# Editing a helical minibinder against a Bacteroidota response regulator

The target is a response regulator from Bacteroidota, possibly a single domain of it. Its binding site spans helices, strands and loops, with an aromatic and aliphatic centre bordered by polar and charged residues.

Target sequence: MLNSGPIILIEDDTDDQELIGKAIREVGMSNEIIYLDNGADALQFLVTTTVQPFIILCDMNMPKMNGIELKMRIDENKELRKKSIPFVFFSTTANKMTVNLAYTKMTVQGFFEKSDQYKELVRTLKIIFDYWRESIHPNS

Starting minibinder: MEEVLKLLDEVLKEEVFKNLREEAAELIREALNNAKGNPELYEEIVRFLKHKLRAMKKVSASLTPKEKYKFLTSVVLTEIGVGMQRVKEKLAQ

Here is the predicted structure of the unmutated complex.
């Protein structure tokens, strides 16, 4: 199925990368997971890749280029916008200013809190992936 | 517009969503009012918002109240924001 494009996980904490990756598998997703640990490398990957990612899960707080900067760079790039890759913030920190910026300036598909409880993490990811499937996805 | 707002009310019918429902309605009105001068764009945004709201309703049907709260508070405003951005981009062309 062409909905089998890679899940792009952008997270600088390797423990969170491992935990989220494990949770994605427990949800039942067999997609390749591409792990990136900062916004600059993520942007480079997205600009150069020839595959269509299924979804981007992005932490907000990262060194070099944070998640908001990355999303703004993606939105400024015409070719990346045409790909209409679903972009979801998945962060332990959600403040009102950040959420307000996300829906006034960016085309994100959601803003979800990472739970430090593994069972809730799996449940949250299942809801995200179920919604994306149902939504028929790319913003274009 | 009234079709979209009716569907929003169905999706966010519970009292816990009162404030979210009011804010979402304001943003939907803003997006559609901005698109009124372009009937093709207006209908595009109506279709987009109805599709997203229907997807939210369908997914919500199988969620517990706690899960539904987390889910809808995470996606409603951001998806409306996508619609608003489409209007902004089309009008700038």
């Amino acid at each position: 199925m062409l909905n089998s494009g890679p899940i792009i996980l952008i997270e600088d904490d390797t423990d969170d990368q491992e935990l989220i990756g494990k949770a994605i598998r427990e949800v039942g997703m067999s997609n390749e997971i591409i792990y990136l640990d900062n916004g600059a490398d993520a942007l480079q990957f997205l600009v150069t890749t020839t595959v269509q990612p299924f979804i981007i899960l992005c932490d907000m707080n990262m060194p070099k280029m944070n998640g908001i900067e990355l999303k703004m760079r993606i939105d400024e790039n015409k070719e990346l916008r045409k790909k209409s890759i679903p972009f979801v913030f998945f962060s332990t920190t959600a403040n009102k200013m950040t959420v307000n910026l996300a829906y006034t300036k960016m085309t994100v598909q959601g803003f979800f809190e990472k739970s430090d409880q593994y069972k809730e993490l799996v449940r949250t990811l299942k809801i995200i992936f179920d919604y994306w499937r149902e939504s028929i996805h790319p913003n274009s | 517009m009234e079709e979209v707002l009716k569907l929003l009310d169905e999706v966010l019918k519970e009292e816990v969503f009162k404030n979210l429902r009011e804010e979402a309605a304001e943003l939907i009105r803003e997006a559609l009012n901005n698109a009124k001068g372009n009937p093709e764009l207006y209908e595009e945004i109506v279709r987009f918002l109805k599709h997203k709201l229907r997807a939210m309703k369908k997914v919500s049907a199988s969620l517990t109240p706690k899960e539904k709260y987390k889910f809808l508070t995470s996606v409603v405003l951001t998806e409306i924001g996508v619609g608003m951005q489409r209007v902004k981009e089309k009008l700038a062309q």

The 93-residue binder engages the site mainly through helices 3 and 4, which meet around target Tyr131. In each round, a script edits the best design so far, called the reference, and the result is compared with it. All structures and outcomes reflect a computational prediction of the interface, and none is a laboratory measurement.

## Round 1: p.His51Lys, p.Leu63Ala and p.Gln85His

Together, p.His51Lys, p.Leu63Ala and p.Gln85His are predicted to be harmless but bring no gain, so the starting design remains the reference. Binder Lys51 loses the histidine's hydrogen bond to the backbone of target Ser135, and the short Ala63 scarcely reaches target Ile127. Binder His85 rests against target Thr107, as the glutamine does. A neutral total could conceal opposing effects.

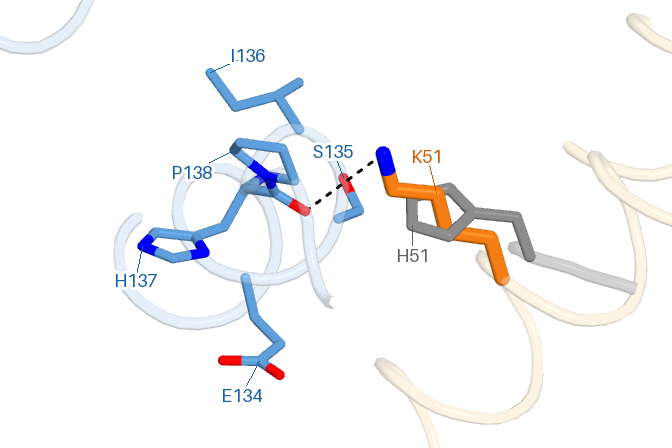
The p.His51Lys edit near target Ser135, Ile136 and His137, with the old side chain gray, the new one orange and target residues blue. Throughout, dashed lines are the polar contacts of just the one model drawn; some don't hold up in repeat predictions, and the text doesn't count them.

## Round 2: p.His51Lys and p.Val82Thr

With p.His51Lys and p.Val82Thr, predicted affinity is essentially unchanged, and neither edit is kept. Binder Lys51 again gives up the bond to target Ser135. Binder Thr82, similar in shape to valine, stays against target Thr107 and adds a hydrogen bond to the backbone of target Val108. The loss and gain may cancel, or both may be small.

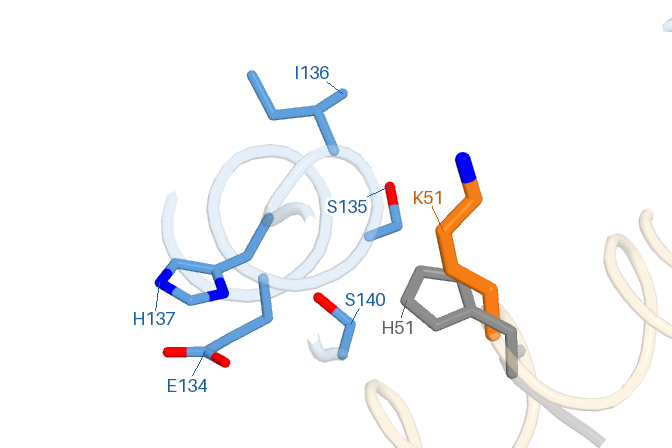
The p.His51Lys edit beside target Ser135, His137 and Ser140.

## Round 3: p.Val59Arg and p.Val75Met

The pair p.Val59Arg and p.Val75Met is predicted to be severely damaging and is discarded. In the reference, both binder valines lie against target Tyr131, and Val75 also meets target Phe112. The edited binder cannot be placed reliably, so its contacts are unknown. Longer side chains may crowd this aromatic centre, though either edit could be responsible.

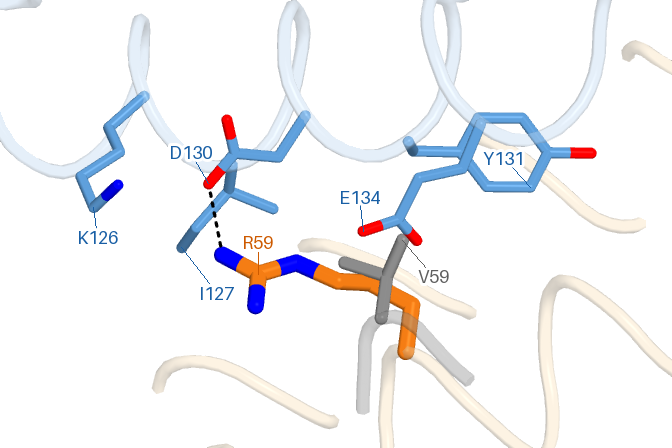
The p.Val59Arg edit with target Ile127, Asp130 and Tyr131.

## Round 4: p.Glu67Asp

On its own, p.Glu67Asp is predicted to be tolerated, leaving the reference unchanged. The shorter acid on binder helix 4 preserves both the salt bridge to target Arg123 and the contact with target Ile127, although it lies near the like charge of target Glu120. Retaining the charge pair probably explains the tolerance.

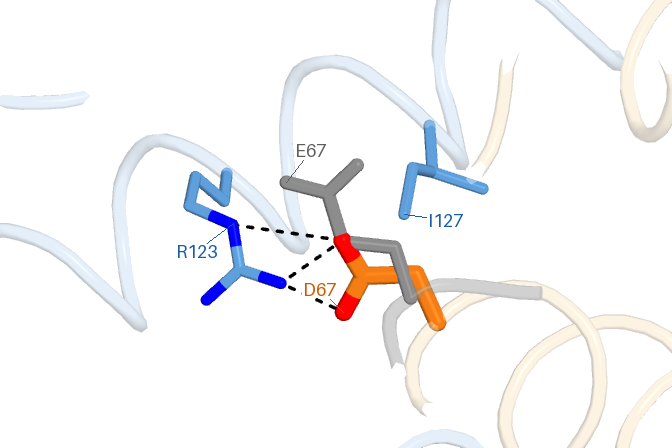
The p.Glu67Asp edit beside target Arg123 and Ile127.

## Round 5: p.Gln85His

Predicted affinity is higher with p.Gln85His alone, and this design becomes the reference. Binder His85 makes less contact with target Thr107 than the glutamine does, so the local contacts do not explain the gain. Elsewhere on helix 4, binder Val75 gains contact with target Trp132, and binder Thr78 and Glu79 with target Gln109, suggesting that the helix settles more closely. In round 1, the accompanying edits may have masked this benefit.

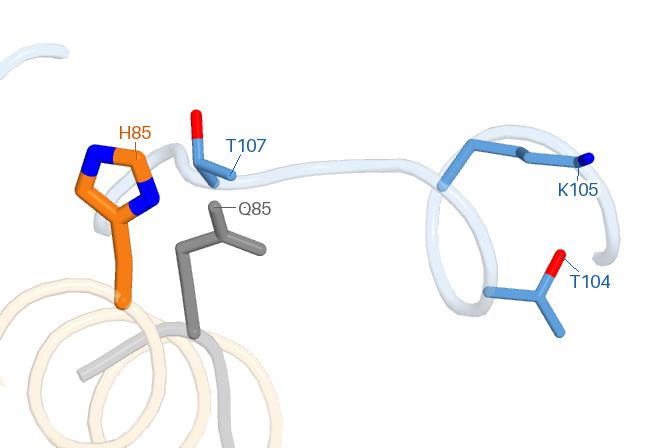
The p.Gln85His edit near target Thr104, Lys105 and Thr107.

## Round 6: p.Leu77Arg and p.Glu79Gln

Combining p.Leu77Arg with p.Glu79Gln is expected to enhance affinity, and both pass into the reference. Binder position 77 has no consistent partner immediately before or after the edit. Binder Gln79 keeps the glutamate's hydrogen bond to target Tyr131 and adds bonds to the side chain and backbone of target Gln109. An amide can donate hydrogen bonds whereas a carboxylate only accepts them, which makes Gln79 the likelier contributor, although it is not tested alone.

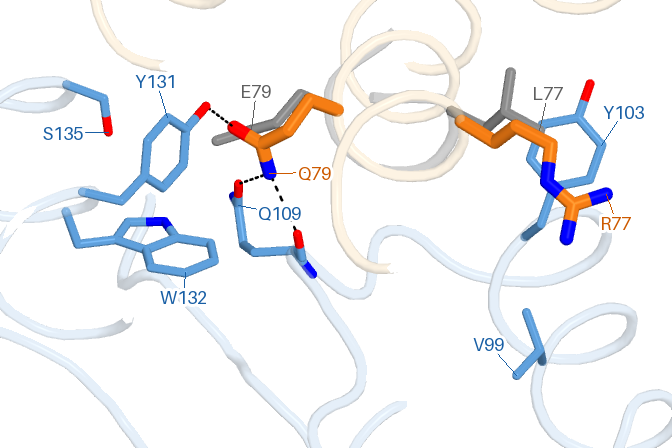
The p.Glu79Gln and p.Leu77Arg edits with target Tyr103, Gln109 and Tyr131.

## Round 7: p.Ser74Gly, p.Arg77Leu and p.Met84Lys

The predicted effect of p.Ser74Gly, p.Arg77Leu and p.Met84Lys is positive, and all three are carried forward. Binder Ser74 bonds to the backbone of target Phe111 and touches Phe112; Gly74 bonds to Phe111 through its own backbone, perhaps because the missing side chain allows a close approach to the strand. The restored binder Leu77 lies against target Tyr103, which also gains a hydrogen bond from binder Glu23. Neither residue at binder position 84 engages the target consistently. The individual contributions remain unresolved.

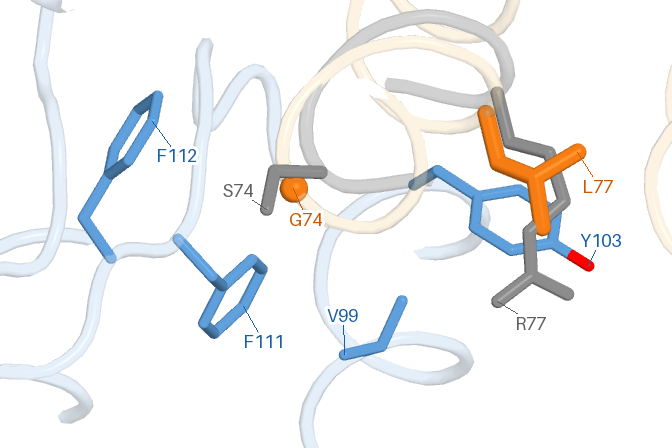
The p.Ser74Gly and p.Arg77Leu edits with target Tyr103, Phe111 and Phe112.

## Round 8: p.Glu23Ile, p.Leu27Tyr and p.Lys70Ile

With p.Glu23Ile, p.Leu27Tyr and p.Lys70Ile, predicted affinity is much lower, and the reference stands. Binder helix 2 loses its hold on target Tyr103: Ile23 cannot supply the side-chain hydrogen bond, and Tyr27 merely brushes target Thr104. Binder Ile70 grazes target Phe112, replacing a lysine with no regular partner in the reference. Disengagement from Tyr103 is a plausible cause.

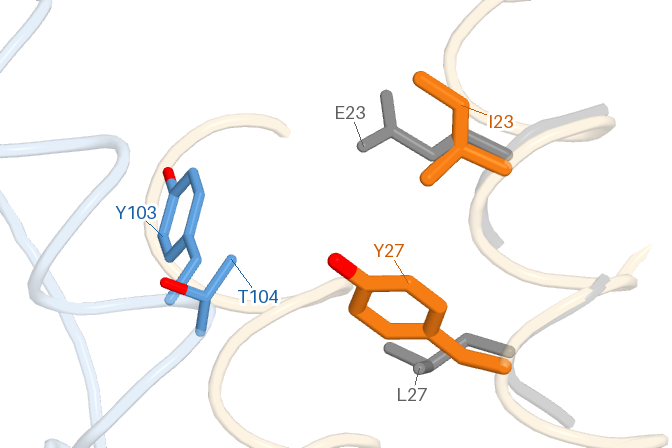
The p.Leu27Tyr and p.Glu23Ile edits near target Tyr103 and Thr104.

## Round 9: p.Glu23His, p.Leu27Phe and p.Glu89Gln

The set p.Glu23His, p.Leu27Phe and p.Glu89Gln is predicted to be harmful and is dropped. Target Tyr103 loses its contacts with binder positions 23, 27 and 77, with Phe27 lying against target Thr104 instead. Neutral binder Gln89 also forfeits the salt bridge to target Arg81. Either loss could matter, and neither aromatic residue tried at position 27 reproduces the leucine's contact.

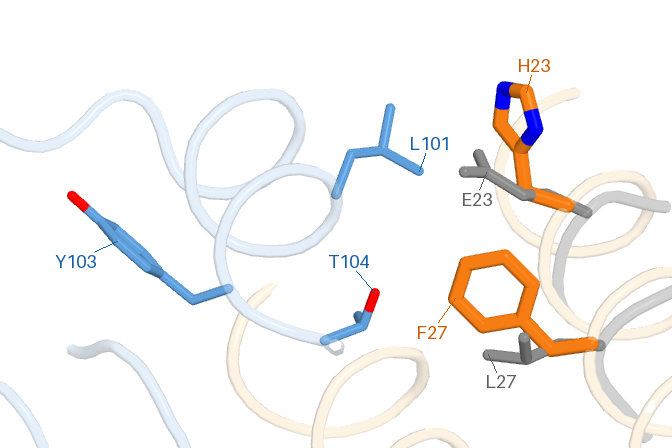
The p.Glu23His and p.Leu27Phe edits near target Leu101, Tyr103 and Thr104.

## Round 10: p.Met56Phe and p.Glu89Tyr

Introducing p.Met56Phe and p.Glu89Tyr is expected to reduce affinity sharply, so neither is retained. Flexible binder Met56 fits against target Tyr131, whereas the rigid phenylalanine ring makes only glancing contact. Binder Tyr89 loses the charge pair with target Arg81, and binder Thr78 loses its packing against target Gln109. The cost may arise at the centre, the rim or both.

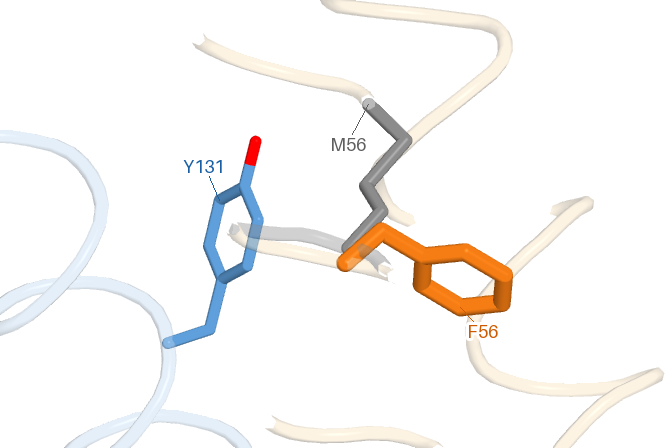
The p.Met56Phe edit beside target Tyr131.

## Round 11: p.Gly74Tyr

The single edit p.Gly74Tyr has a strongly negative predicted effect and is rejected. The new ring reaches target Ala94, Val99 and Phe111, but the backbone hydrogen bond to Phe111 disappears. Binder Leu27 also parts from target Tyr103, and binder Val75 from target Trp132. The bulky side chain probably props helix 4 away from the target, costing more than its own contacts repay.

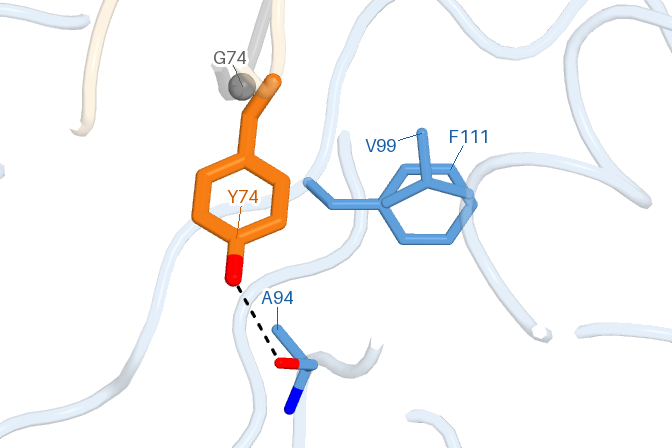
The p.Gly74Tyr edit among target Ala94, Val99 and Phe111.

## Round 12: p.Lys52His and p.Gln79Tyr

Predicted affinity is far lower with p.Lys52His and p.Gln79Tyr, and the reference is kept. There, binder Lys52 hydrogen-bonds to target Ser135, while binder Gln79 links target Gln109 and Tyr131. No dependable arrangement emerges for the variant. Rings may be unable to reproduce these polar links, but the two edits cannot be judged separately.

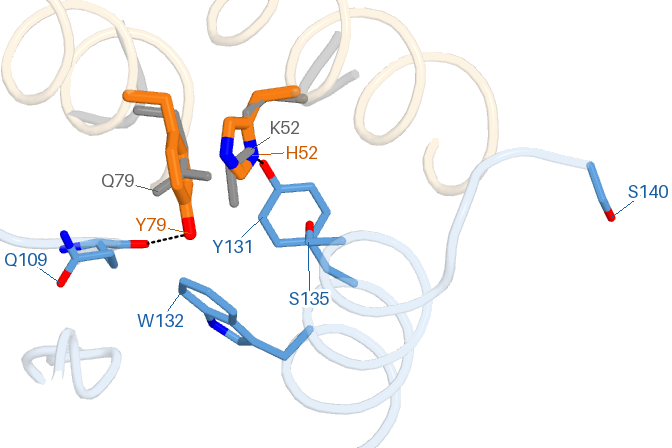
The p.Gln79Tyr and p.Lys52His edits with target Gln109, Tyr131 and Ser135.

## Round 13: p.Lys52Glu, p.Glu67Asp and p.Phe71Thr

Jointly, p.Lys52Glu, p.Glu67Asp and p.Phe71Thr are predicted to be highly damaging and are set aside. The complex is too uncertain for new contacts to be read. Since binder Asp67 appears tolerated in round 4, suspicion falls on the other edits. One reverses the charge beside target Ser135, and the other removes the ring that spans target Phe112, Ile127 and Tyr131.

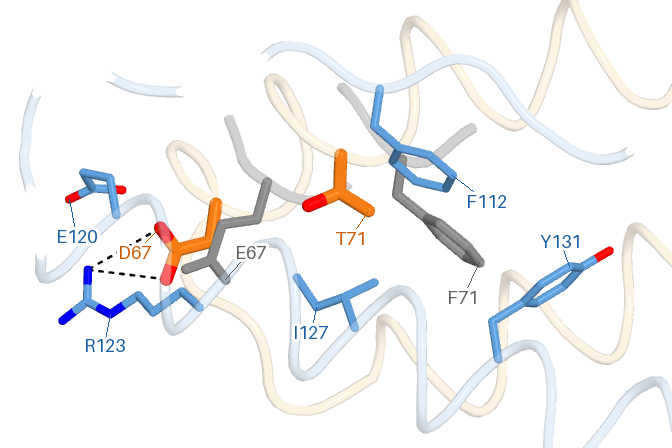
The p.Glu67Asp and p.Phe71Thr edits with target Phe112, Arg123, Ile127 and Tyr131.

## Round 14: p.Leu27Phe, p.Phe71Lys and p.His85Gln

The combination of p.Leu27Phe, p.Phe71Lys and p.His85Gln is expected to reduce affinity greatly and is not adopted. Again, the binder has no trustworthy placement. Binder Lys71 would bring a charge into the nonpolar patch that phenylalanine covers, which is probably costly. However, the variant also replaces a partner of target Tyr103 and undoes the edit from round 5.

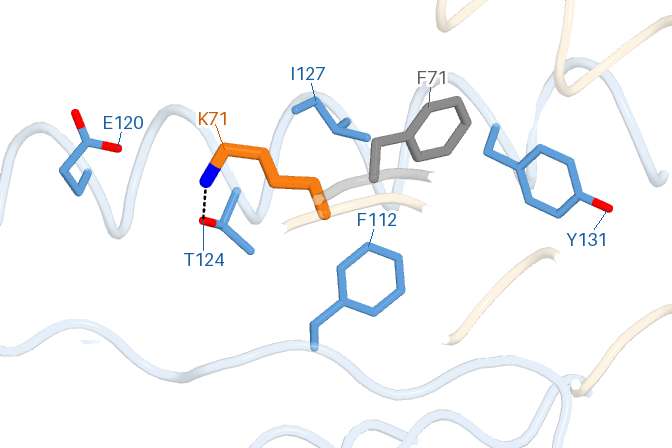
The p.Phe71Lys edit with target Phe112, Ile127 and Tyr131.

## Round 15: p.Leu63Trp

By itself, p.Leu63Trp is predicted to be very harmful, so leucine stays. Both side chains reach target Ile127 from the loop between binder helices 3 and 4, and this contact does not explain the drop. Binder Val59 shifts from target Asp130 to Glu134, and binder His51 leaves target Pro138, hinting that the large ring displaces helix 3. The smaller alanine in round 1 comes with no comparable penalty, albeit alongside other edits.

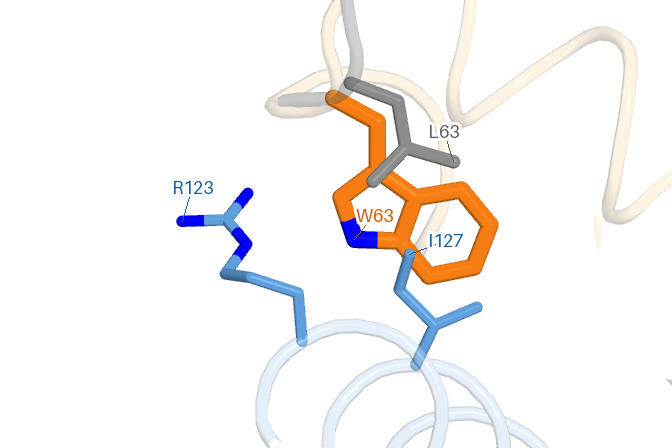
The p.Leu63Trp edit beside target Arg123 and Ile127.

## Round 16: p.Val75Asn

With p.Val75Asn, predicted affinity is much lower, and valine is retained. Binder Asn75 still meets target Phe112 but loses target Trp132. It bonds to the backbone of target Phe111, while binder Gly74 loses its bond to that residue. A polar amide seems poorly suited to this aromatic recess, and new peripheral links to target Glu113 and Glu134 apparently do not compensate.

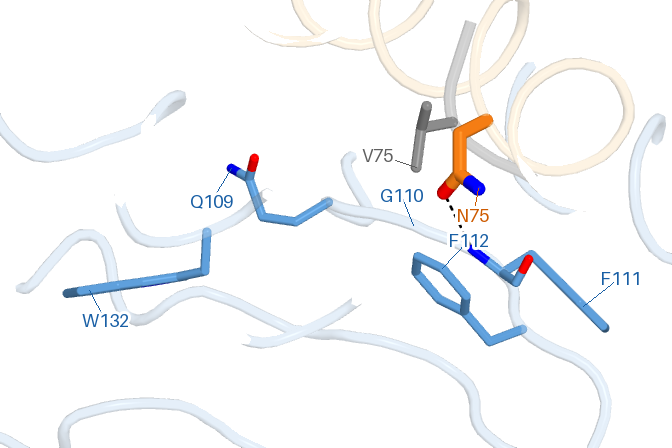
The p.Val75Asn edit among target Phe111, Phe112 and Trp132.

## Round 17: p.His51Met and p.Glu67Ile

For p.His51Met with p.Glu67Ile, the predicted effect is negative, and the reference holds. Binder Met51 loses the hydrogen bond to target Ser135, while binder Ile67 loses the salt bridge to target Arg123 and only skims target Ile127. Because rounds 1 and 2 shed the same Ser135 bond without a net penalty, the missing acid is the likelier cause.

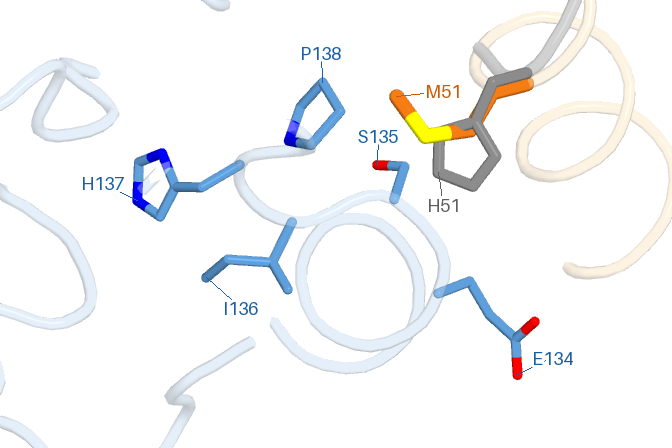
The p.His51Met edit near target Ser135 and Pro138.

## Round 18: p.Lys52Asn

The edit p.Lys52Asn is expected to reduce affinity and is not kept. Binder Lys52 lies along target Ser135, bonding to its side chain and backbone. Asn52 keeps the side-chain bond and adds one to target Tyr131, but lacks the backbone bond and the packing. Binder Gln79 also loses its bond to the backbone of target Gln109. The shorter amide may therefore disturb the surrounding polar network.

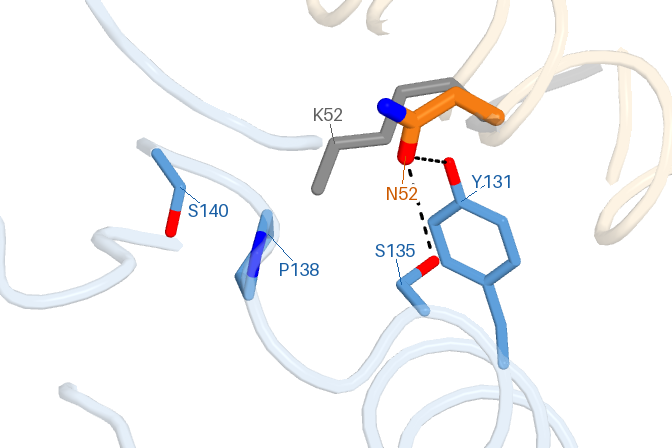
The p.Lys52Asn edit beside target Tyr131 and Ser135.

## The design with p.Ser74Gly, p.Glu79Gln, p.Met84Lys and p.Gln85His

The best design overall is the reference established in round 7. Its predicted affinity is far higher than that of the starting design, and its interface is modelled with confidence. All four net edits lie on helix 4, position 77 having returned to leucine.

Final minibinder: MEEVLKLLDEVLKEEVFKNLREEAAELIREALNNAKGNPELYEEIVRFLKHKLRAMKKVSASLTPKEKYKFLTGVVLTQIGVGKHRVKEKLAQ

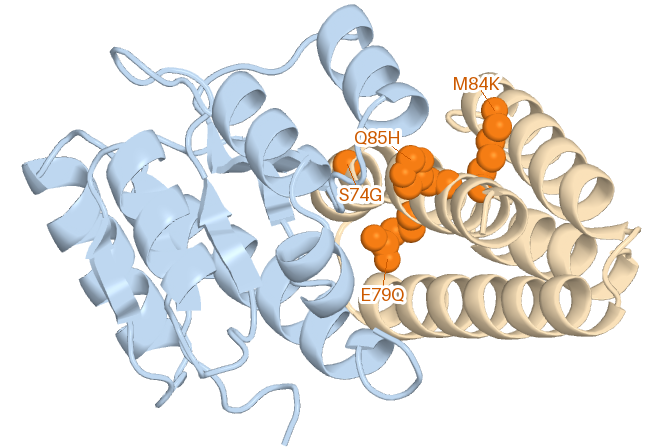
The final complex, with the target pale blue, the binder pale orange and side chains that differ from the start as orange spheres.

## What the target asks of a binder

The predictions favor a closely fitted nonpolar core over target Phe112, Ile127, Tyr131 and Trp132. The binder supplies an aromatic ring at position 71, compact valines at 59 and 75, methionine at 56 and leucine at 63. Glycine at 74 suits the close approach to the backbone of target Phe111. Single edits argue most directly against large rings at 63 and 74 and a polar amide at 75; the evidence for 56, 59 and 71 comes from combined edits.

Around this core, the predictions favor binder Gln79 between target Gln109 and Tyr131, a long lysine at binder position 52 for target Ser135, and binder His85 near target Thr107. Combined edits also support acids at binder positions 67 and 89, opposite target Arg123 and Arg81, and binder Glu23, Leu27 and Leu77 around target Tyr103, with rings at 27 best avoided. Binder positions 51 and 82 appear more permissive. Across the site, preserving close fit and the existing polar links is generally predicted to serve affinity better than adding bulk.